# Substitutions in a minibinder against a BsuBI/PstI restriction endonuclease HTH domain-containing protein

The target is a BsuBI/PstI restriction endonuclease HTH domain-containing protein from Actinomycetes.

Target sequence: MGRLPKRLNPDNPLHAFAIELRILRERAGSAGAEKTTCGTAGINRTTYFAWLAGKQLPGRDALERTVRVWGGDPRYWVERRRQAEAALVDYSAQRQMKVAALASQEVATVQRPEAATVQPPPVRLPRQIAELEVSPQFDTERRKRIEEGRGLLRAIGFDDERSNERSAYVLLSLLALGPETPWAQAQMPVLGVRGIMIWVFDNYRKAYAPNSRESIRRLTLHQFCAAGFVIANPDRPDRPVNSPSWCYQLAQSYYPLLCSYGTERFEGTLQRLKSENLGIDVSSYAY

Starting binder sequence: MEEILKEILKALLKLKEIILAIIEEMAKQGATEEDTAAQDQALMNTMEIYLAVEKPRIEVRRRSQ

Predicted starting complex, target first:
Amino acid sequence: MGRLPKRLNPDNPLHAFAIELRILRERAGSAGAEKTTCGTAGINRTTYFAWLAGKQLPGRDALERTVRVWGGDPRYWVERRRQAEAALVDYSAQRQMKVAALASQEVATVQRPEAATVQPPPVRLPRQIAELEVSPQFDTERRKRIEEGRGLLRAIGFDDERSNERSAYVLLSLLALGPETPWAQAQMPVLGVRGIMIWVFDNYRKAYAPNSRESIRRLTLHQFCAAGFVIANPDRPDRPVNSPSWCYQLAQSYYPLLCSYGTERFEGTLQRLKSENLGIDVSSYAY
Amino acid sequence: MEEILKEILKALLKLKEIILAIIEEMAKQGATEEDTAAQDQALMNTMEIYLAVEKPRIEVRRRSQ
């Protein structure tokens, strides 16, 4: 009952698809109920609610099974799914363009526009071997920077799990932002998960357990990508799944905003993004 | 004691680099992420061991002051 948002944004293709699904579910009567659907169609409870909340586009096979339980036409719904998937590409691109335009306006009033619009260099940063000695301020600066990263992620709209310590480390690695590097000097390296983990060790003396790769990938990077905050494989968008070259970079549209963290420009740009519904939308990253 | 710990830390950093070089060569030859899983585990373990050794070295230095 209280698990579904009452209002969905029909301009968001996931939400538009969820609205259509809710209509079919209501028409199905008792067959549309959570217990009946999950038992008969073979989907779990989390998936059922994620579809109807517009958090996740249904997989083709699971959608077909569910639509059959609800008395709908599976071929019609599979085609509607394909259309929604294509529309999501366009929707994300339009949002990226709007974010970039707003961020450029704020940067242009402070910095030269060329700097804000230049593609970051294709950069693998020179890898720095961890030093044996850290500065006396290291523990203090590390804690401060982690809290800054968490605060930034919360401010732009990420939930608690996408604004935790792991998520802050991922953000900092994708900005090449060591404990003493000013935010204005952030860069935009391209890193895979291994590169992120090594960078965090080298710069923050944090060693992730060997099984943490999946946590970084599934609980932070997946959502950052789904939200349009991070781009997977910016060099080769069609790279196959499980490629050893799978990599990530912060979306260029956000770079000027991130560089302005801690300034009045950051707050001004952030408020404008929110007033135009361009902030991070939790519904855009699901499961 | 402190000198021994420092030499161990240096060796662990060198091991980290060697394991990474092995992984990179395997990837160059077409290895998948599953193919390098054991080496990735060893890499992460080496960094954990580094931190575990580094902590006692810091404690020894503080007590000598």

All structures and effects on binding described here come from computation, and none has been measured.

(1) The L13P mutant is a much poorer predicted binder than the starting sequence. Binder L13 lies in helix 1 and rests against target A130, whereas the proline mutant cannot be placed reliably on the target. Proline lacks a backbone amide hydrogen and restricts backbone rotation, so the likely cause is distortion of the helix, beyond the loss of the leucine contact. The starting sequence remains the parent.

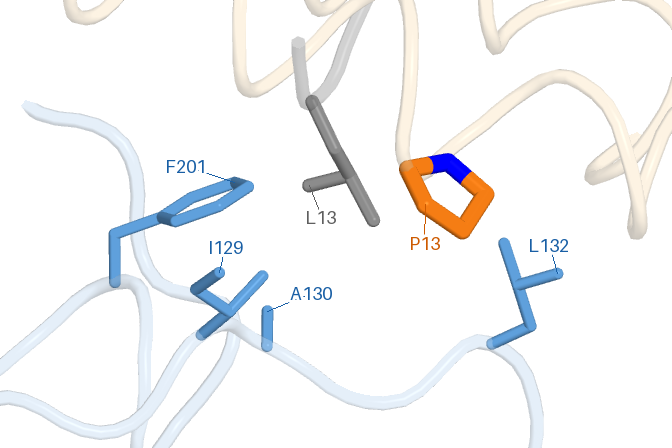
L13P overlaid on the parent pose near target I129, A130, L132 and F201, with the old side chain in gray, the new one in orange and target residues in blue. These views use one predicted model apiece and draw its polar contacts as dashes; the text goes by what most predictions agree on, which may be fewer bonds.

(2) E48M is predicted to be beneficial. In binder helix 2, E48 only grazes A207 and A209 in a target loop, while M48 packs against A209. Alanines offer nothing to compensate a carboxylate, so a flexible nonpolar side chain plausibly suits this spot better. The gain comes despite lost contacts elsewhere, including binder K10 with target L132 and the salt bridge from binder E54 to target R205. This mutant becomes the parent sequence.

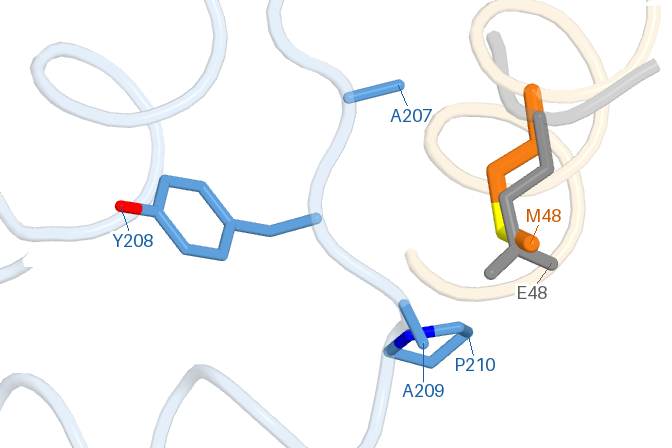
E48M beside target A207, Y208, A209 and P210.

(3) The double mutant L13P/M44Y ranks far lower than the parent sequence. Binder L13, which lies against target F201 in this parent, gives way to a proline with no persistent contact. In helix 2, M44 touches target M197 and P210, whereas Y44 extends along A207, Y208, A209 and P210. The binder shifts, and its K16 loses both target F201 and a salt bridge to D202. Proline is the likelier cause given mutant 1, although the pair does not separate the two effects. Neither substitution is kept.

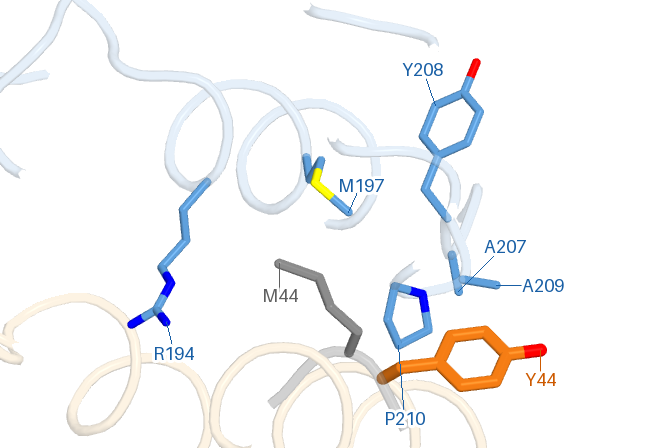
M44Y among target R194, M197 and A207 to P210.

(4) Together, L43R and E54W are predicted to be strongly deleterious. Both sit in binder helix 2, where L43 packs against target R194 and I198 and E54 has only glancing contact with target L132 and V134. The mutant yields no dependable model of the complex. An arginine beside target R194 could be repelled, and tryptophan may be hard to accommodate, but either or both could be responsible. The parent sequence is unchanged.

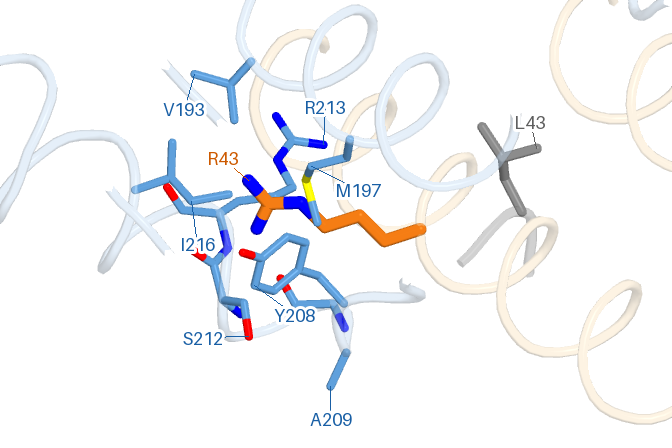
L43R overlaid on the parent pose, with target M197, Y208, P210 and R213 among the residues drawn.

(5) L13P alone, now in the E48M background, is predicted to bind far worse. The parent's leucine meets target F201, and with proline the binder again has no well-defined placement. The same result in two backgrounds supports the inference that helix 1 needs a regular backbone here. The substitution is discarded.

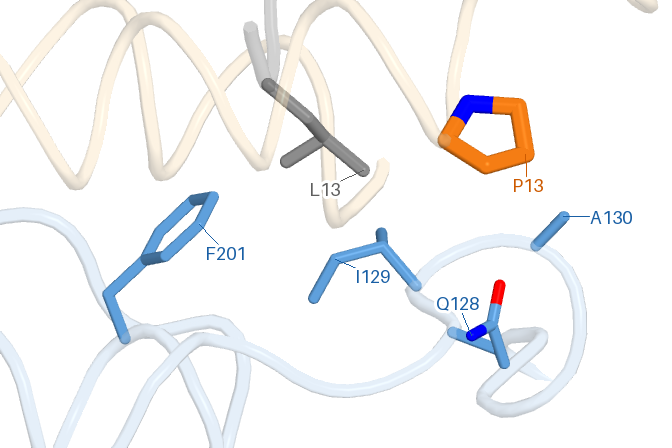
L13P superimposed on the parent pose near target Q128, I129, A130 and F201.

(6) The K16T/A31R mutant underperforms in silico by a wide margin. Binder K16, in helix 1, lies against target F201 and pairs with D202, while A31, in the loop between the binder's helices, just brushes target P244. No binding position is reliably predicted for the mutant. Threonine has neither the reach nor the charge of lysine and is less suited to helices, which could explain the result, though the bulkier loop residue may also contribute. Neither change is retained.

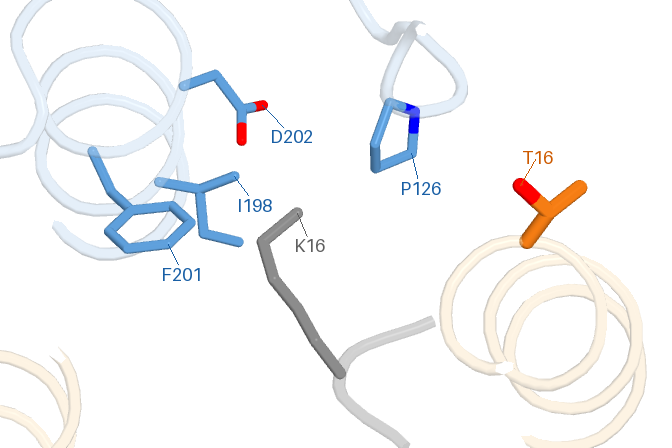
K16T overlaid on the parent pose beside target P126, I198, F201 and D202.

(7) I23A combined with D40E ranks far below the parent sequence. Both positions face target R194: I23 packs against it from binder helix 1, and D40, in helix 2, forms salt bridges with it and with target R213. The modelled placement becomes uncertain. Glutamate preserves the charge but lengthens the side chain, and alanine removes nonpolar bulk, so the loss may reflect altered salt-bridge geometry, poorer packing or both. The parent sequence stands.

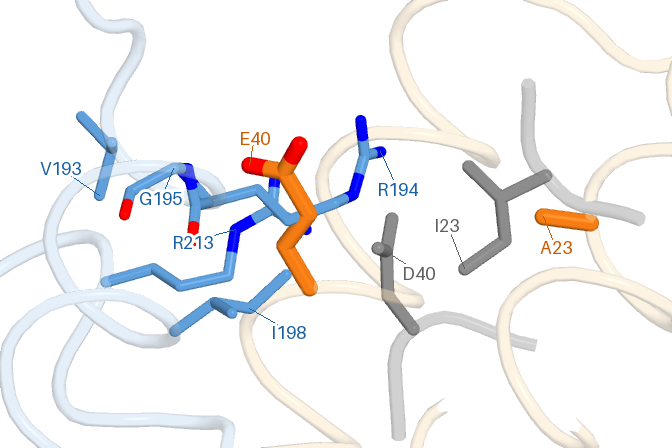
D40E and I23A superimposed on the parent pose around target R194, I198 and R213.

(8) R57V is predicted to be neutral. Binder R57, toward the end of helix 2, makes only marginal contact with target E133 in this parent, and V57 has no consistent partner. Elsewhere, binder M48 picks up target A207. The arginine appears to contribute little in this background, and the substitution is not adopted.

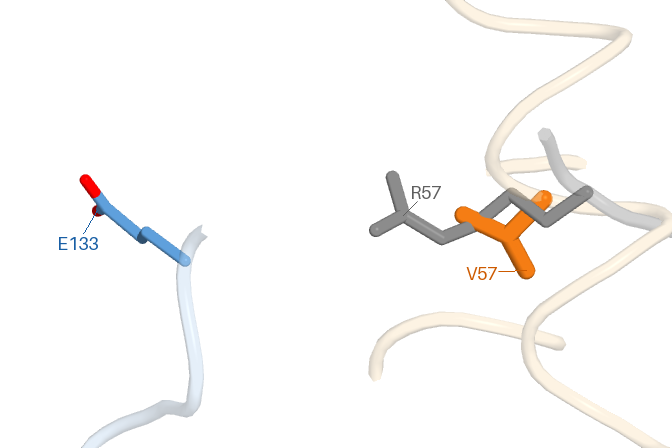
R57V near target E133.

(9) The Y50V/R62F mutant is a far poorer predicted binder. Binder Y50, in helix 2, packs against target F201, and V50 still touches that ring. R62 has no lasting target contact, and F62 only skims target V134. Binder E54 even regains its salt bridge to target R205, so the contacts do not readily explain the drop. Valine may cover F201 less well than an aromatic ring and favors helices less, but its effect is not isolated. The parent sequence is retained.

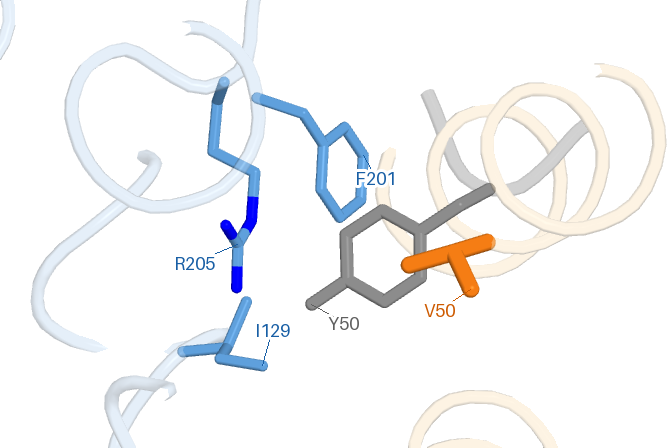
Y50V with target I129, F201 and R205.

(10) T36E ranks about level with the parent sequence. Binder T36, early in helix 2, is scarcely in contact with target R194, whereas the longer, acidic E36 forms a salt bridge with it. Binder M44 also comes to rest against R194. The charges are complementary, but the cost of shedding bound water may offset what the pair gains. The substitution is not carried forward from this mutant.

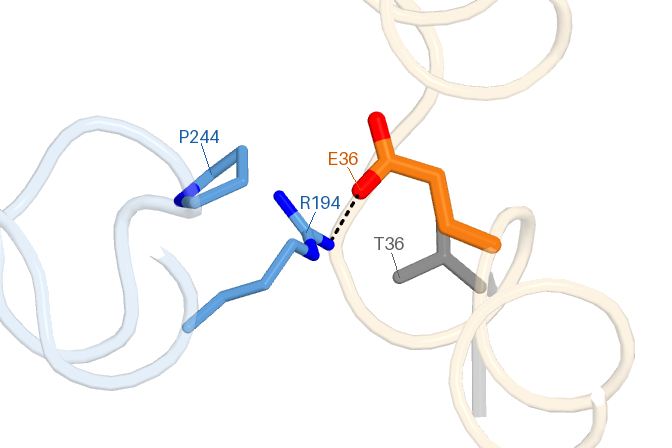
T36E near target R194 and P244.

(11) T36E paired with M44Y outperforms the parent sequence in silico. Binder E36 again bridges to target R194. Y44 replaces the methionine's contacts at target M197 and P210 with packing along A207, Y208, A209 and P210, a stretch that a broad ring seems well suited to cover. Binder K6 gains a salt bridge to target E133, while binder M48 loses target A209 and binder L43 loses target R194. Because T36E alone is neutral in the same parent, the gain points to M44Y, possibly in cooperation with E36. Both substitutions enter the parent sequence.

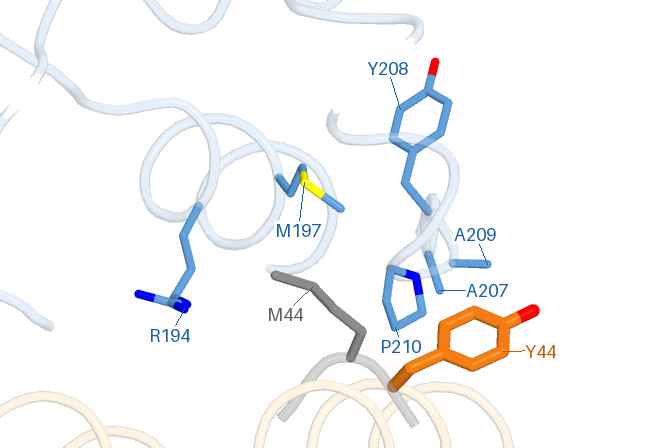
M44Y shown against target R194, M197 and the A207 to P210 segment.

(12) Y50D with R57H is predicted to bind much worse. Binder Y50 packs against target F201 and R205 in this parent, and D50 keeps only F201. Binder R57 now has a salt bridge to target E133, which H57 does not replace, and the binder adopts a different pose. A small, charged side chain is a poor match for a phenyl ring. Together with mutant 9, this suggests that position 50 prefers a large aromatic residue, although both tests include a second change. The mutant is set aside.

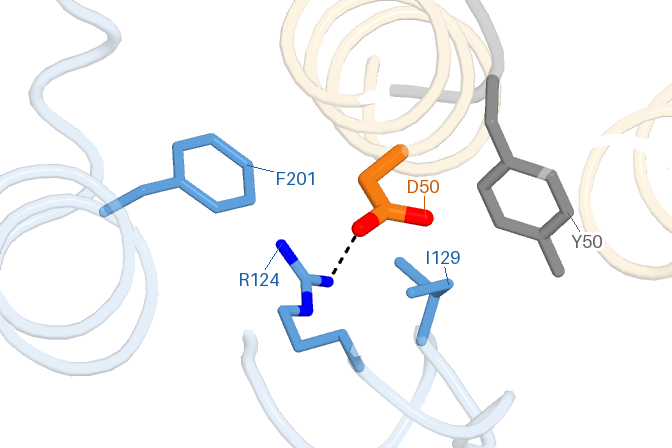
Y50D near target R124, I129 and F201, with the parent binder laid onto the mutant's pose.

(13) The E17R/M47Y mutant ranks lower than the parent sequence. Binder E17, in helix 1, pairs with target R127 and packs against I129, whereas R17 has only fleeting contact with target Q128 and I129. Binder M47, in helix 2, fits against target I198, F201 and A207, and Y47 no longer reaches I198. The salt bridge from binder E24 to target R127 also disappears. Charge reversal near R127 and a rigid ring in place of an adaptable methionine are both plausible costs, and neither substitution is kept.

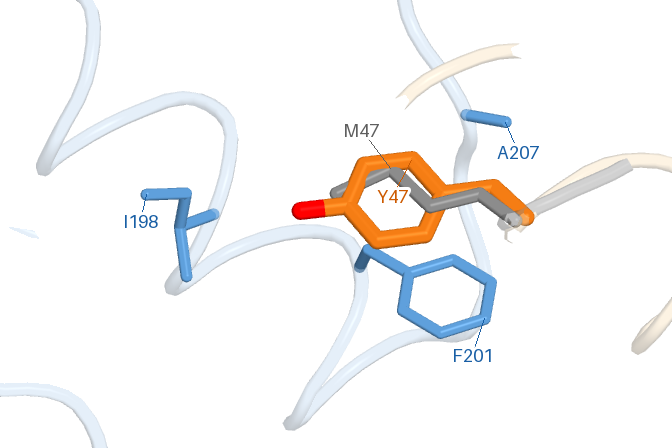
M47Y with target I198, F201 and A207.

(14) L43R on its own is predicted to be deleterious. Both leucine and arginine pack against target I198, but the arginine brings a charge to a nonpolar contact without finding an acidic partner, which may account for the loss. In helix 1, binder K6 and K10 lose target E133 and L132, respectively. The decline is smaller than for mutant 4, which includes E54W and has a different parent. L43 is retained.

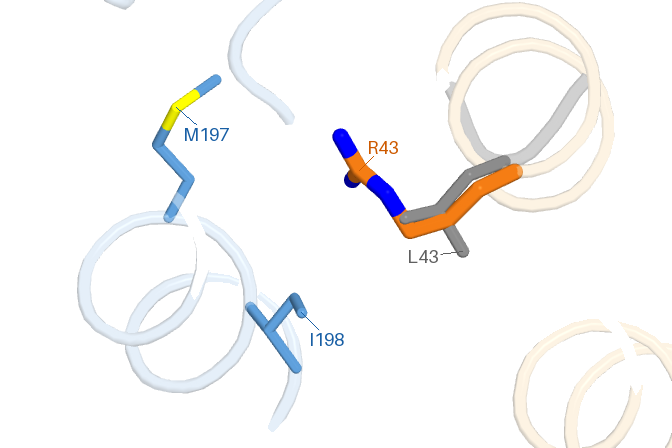
L43R beside target M197 and I198.

(15) The E33N/E54M mutant performs about as well as the parent sequence in silico. Binder E33, at the start of helix 2, forms salt bridges with target R213 and R217, while N33 only grazes target N242 and P244. At binder position 54, methionine trades the salt bridge to target R205 for packing against V134. Binder E36 takes over the pairing with R213 and adds a backbone hydrogen bond with target R194, which may compensate. The two glutamates seem replaceable as a pair, but the parent sequence is left as it is.

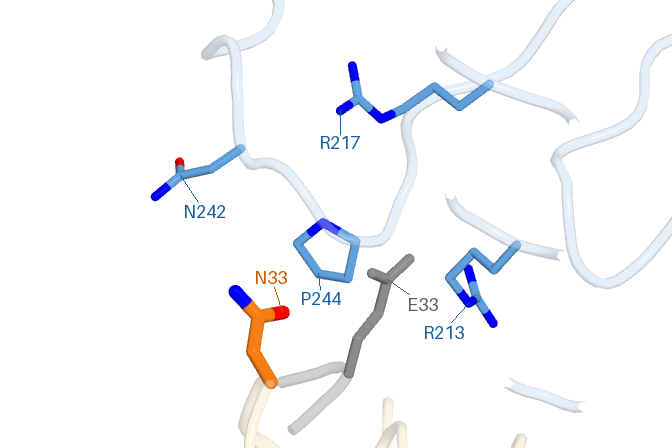
E33N near target R213, R217, N242 and P244.

(16) The T46W/R57Y mutant is a better predicted binder. Binder T46, in helix 2, has no stable target contact, whereas W46 reaches target F201. Y57 exchanges the arginine's salt bridge to target E133 for a hydrogen bond. Binder E36, Q39 and L43 gain contacts with target R194, while binder K16 loses target F201 and binder L20 loses target I198. Added aromatic packing on F201 is a reasonable explanation, but the two substitutions are not tested separately. Both are carried into the parent sequence.

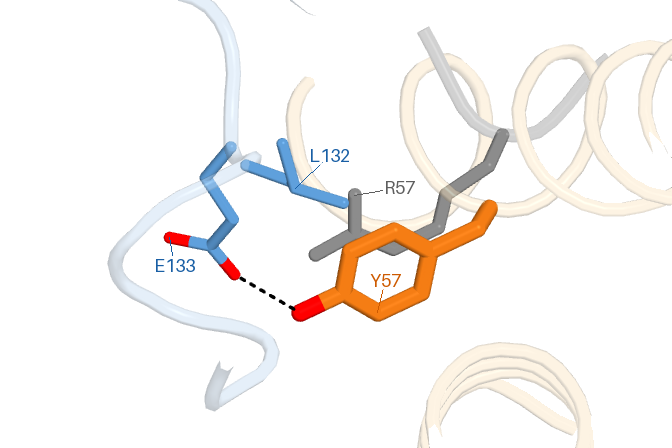
R57Y beside target L132 and E133.

(17) L9M is predicted to be neutral. Binder L9, in helix 1, packs against target I129, and M9 does not maintain that contact. Binder E17 meets I129 instead, and binder I58 gains target V134, which may balance the loss. The substitution is not adopted.

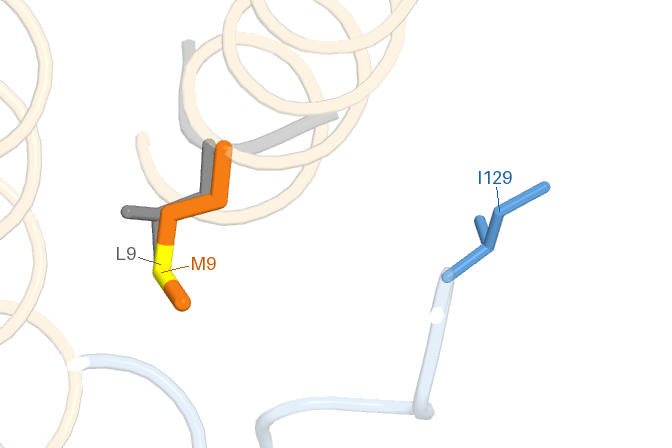
L9M near target I129.

The best design overall is mutant 16, which carries T36E, M44Y, T46W, E48M and R57Y. It is predicted to bind far better than the starting sequence, and its interface is modelled with confidence.

Final binder sequence: MEEILKEILKALLKLKEIILAIIEEMAKQGATEEDEAAQDQALYNWMMIYLAVEKPYIEVRRRSQ

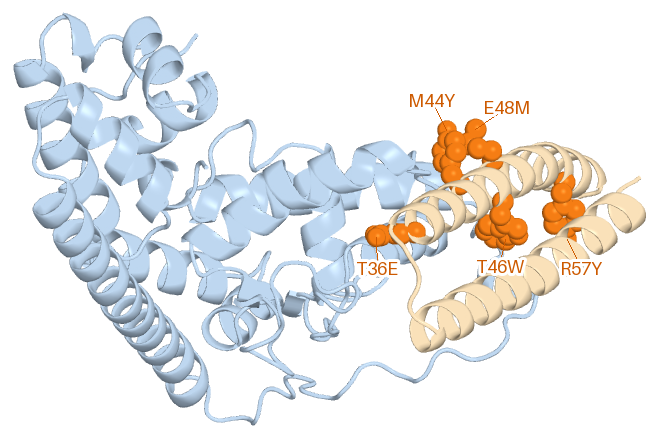
The final complex, with the target in pale blue, the binder in pale orange and side chains that differ from the start as orange spheres.

The predictions favor a binder whose helix 2 lays nonpolar and aromatic side chains across target I198, F201 and the A207 to P210 segment. Binder L43 and M47 cover I198, and W46, M47, Y50 and L51 gather around F201. Tyrosine at position 44 suits the A207 to P210 segment. Methionine is preferred to glutamate at position 48, although its contact with target A209 does not persist in the final model.

Around this core, the models favor acidic or hydrogen-bonding groups facing target R194 and R213, supplied by binder D40, E36 and Q39. Binder K16 complements target D202, and binder Y57 and R61 engage target E133. An intact helix 1 holds L13 against target Q128, I129 and L132. Individual salt bridges are a weaker guide, since adding one at position 36 or giving up those at 33 and 54 changes little in silico.

The clearest substitutions to avoid are proline at position 13 and arginine at position 43. With less certainty, because each is tested only alongside another change, the predictions also disfavor a small residue at position 50, threonine at 16, alanine at 23, glutamate at 40, arginine at 17 and tyrosine at 47.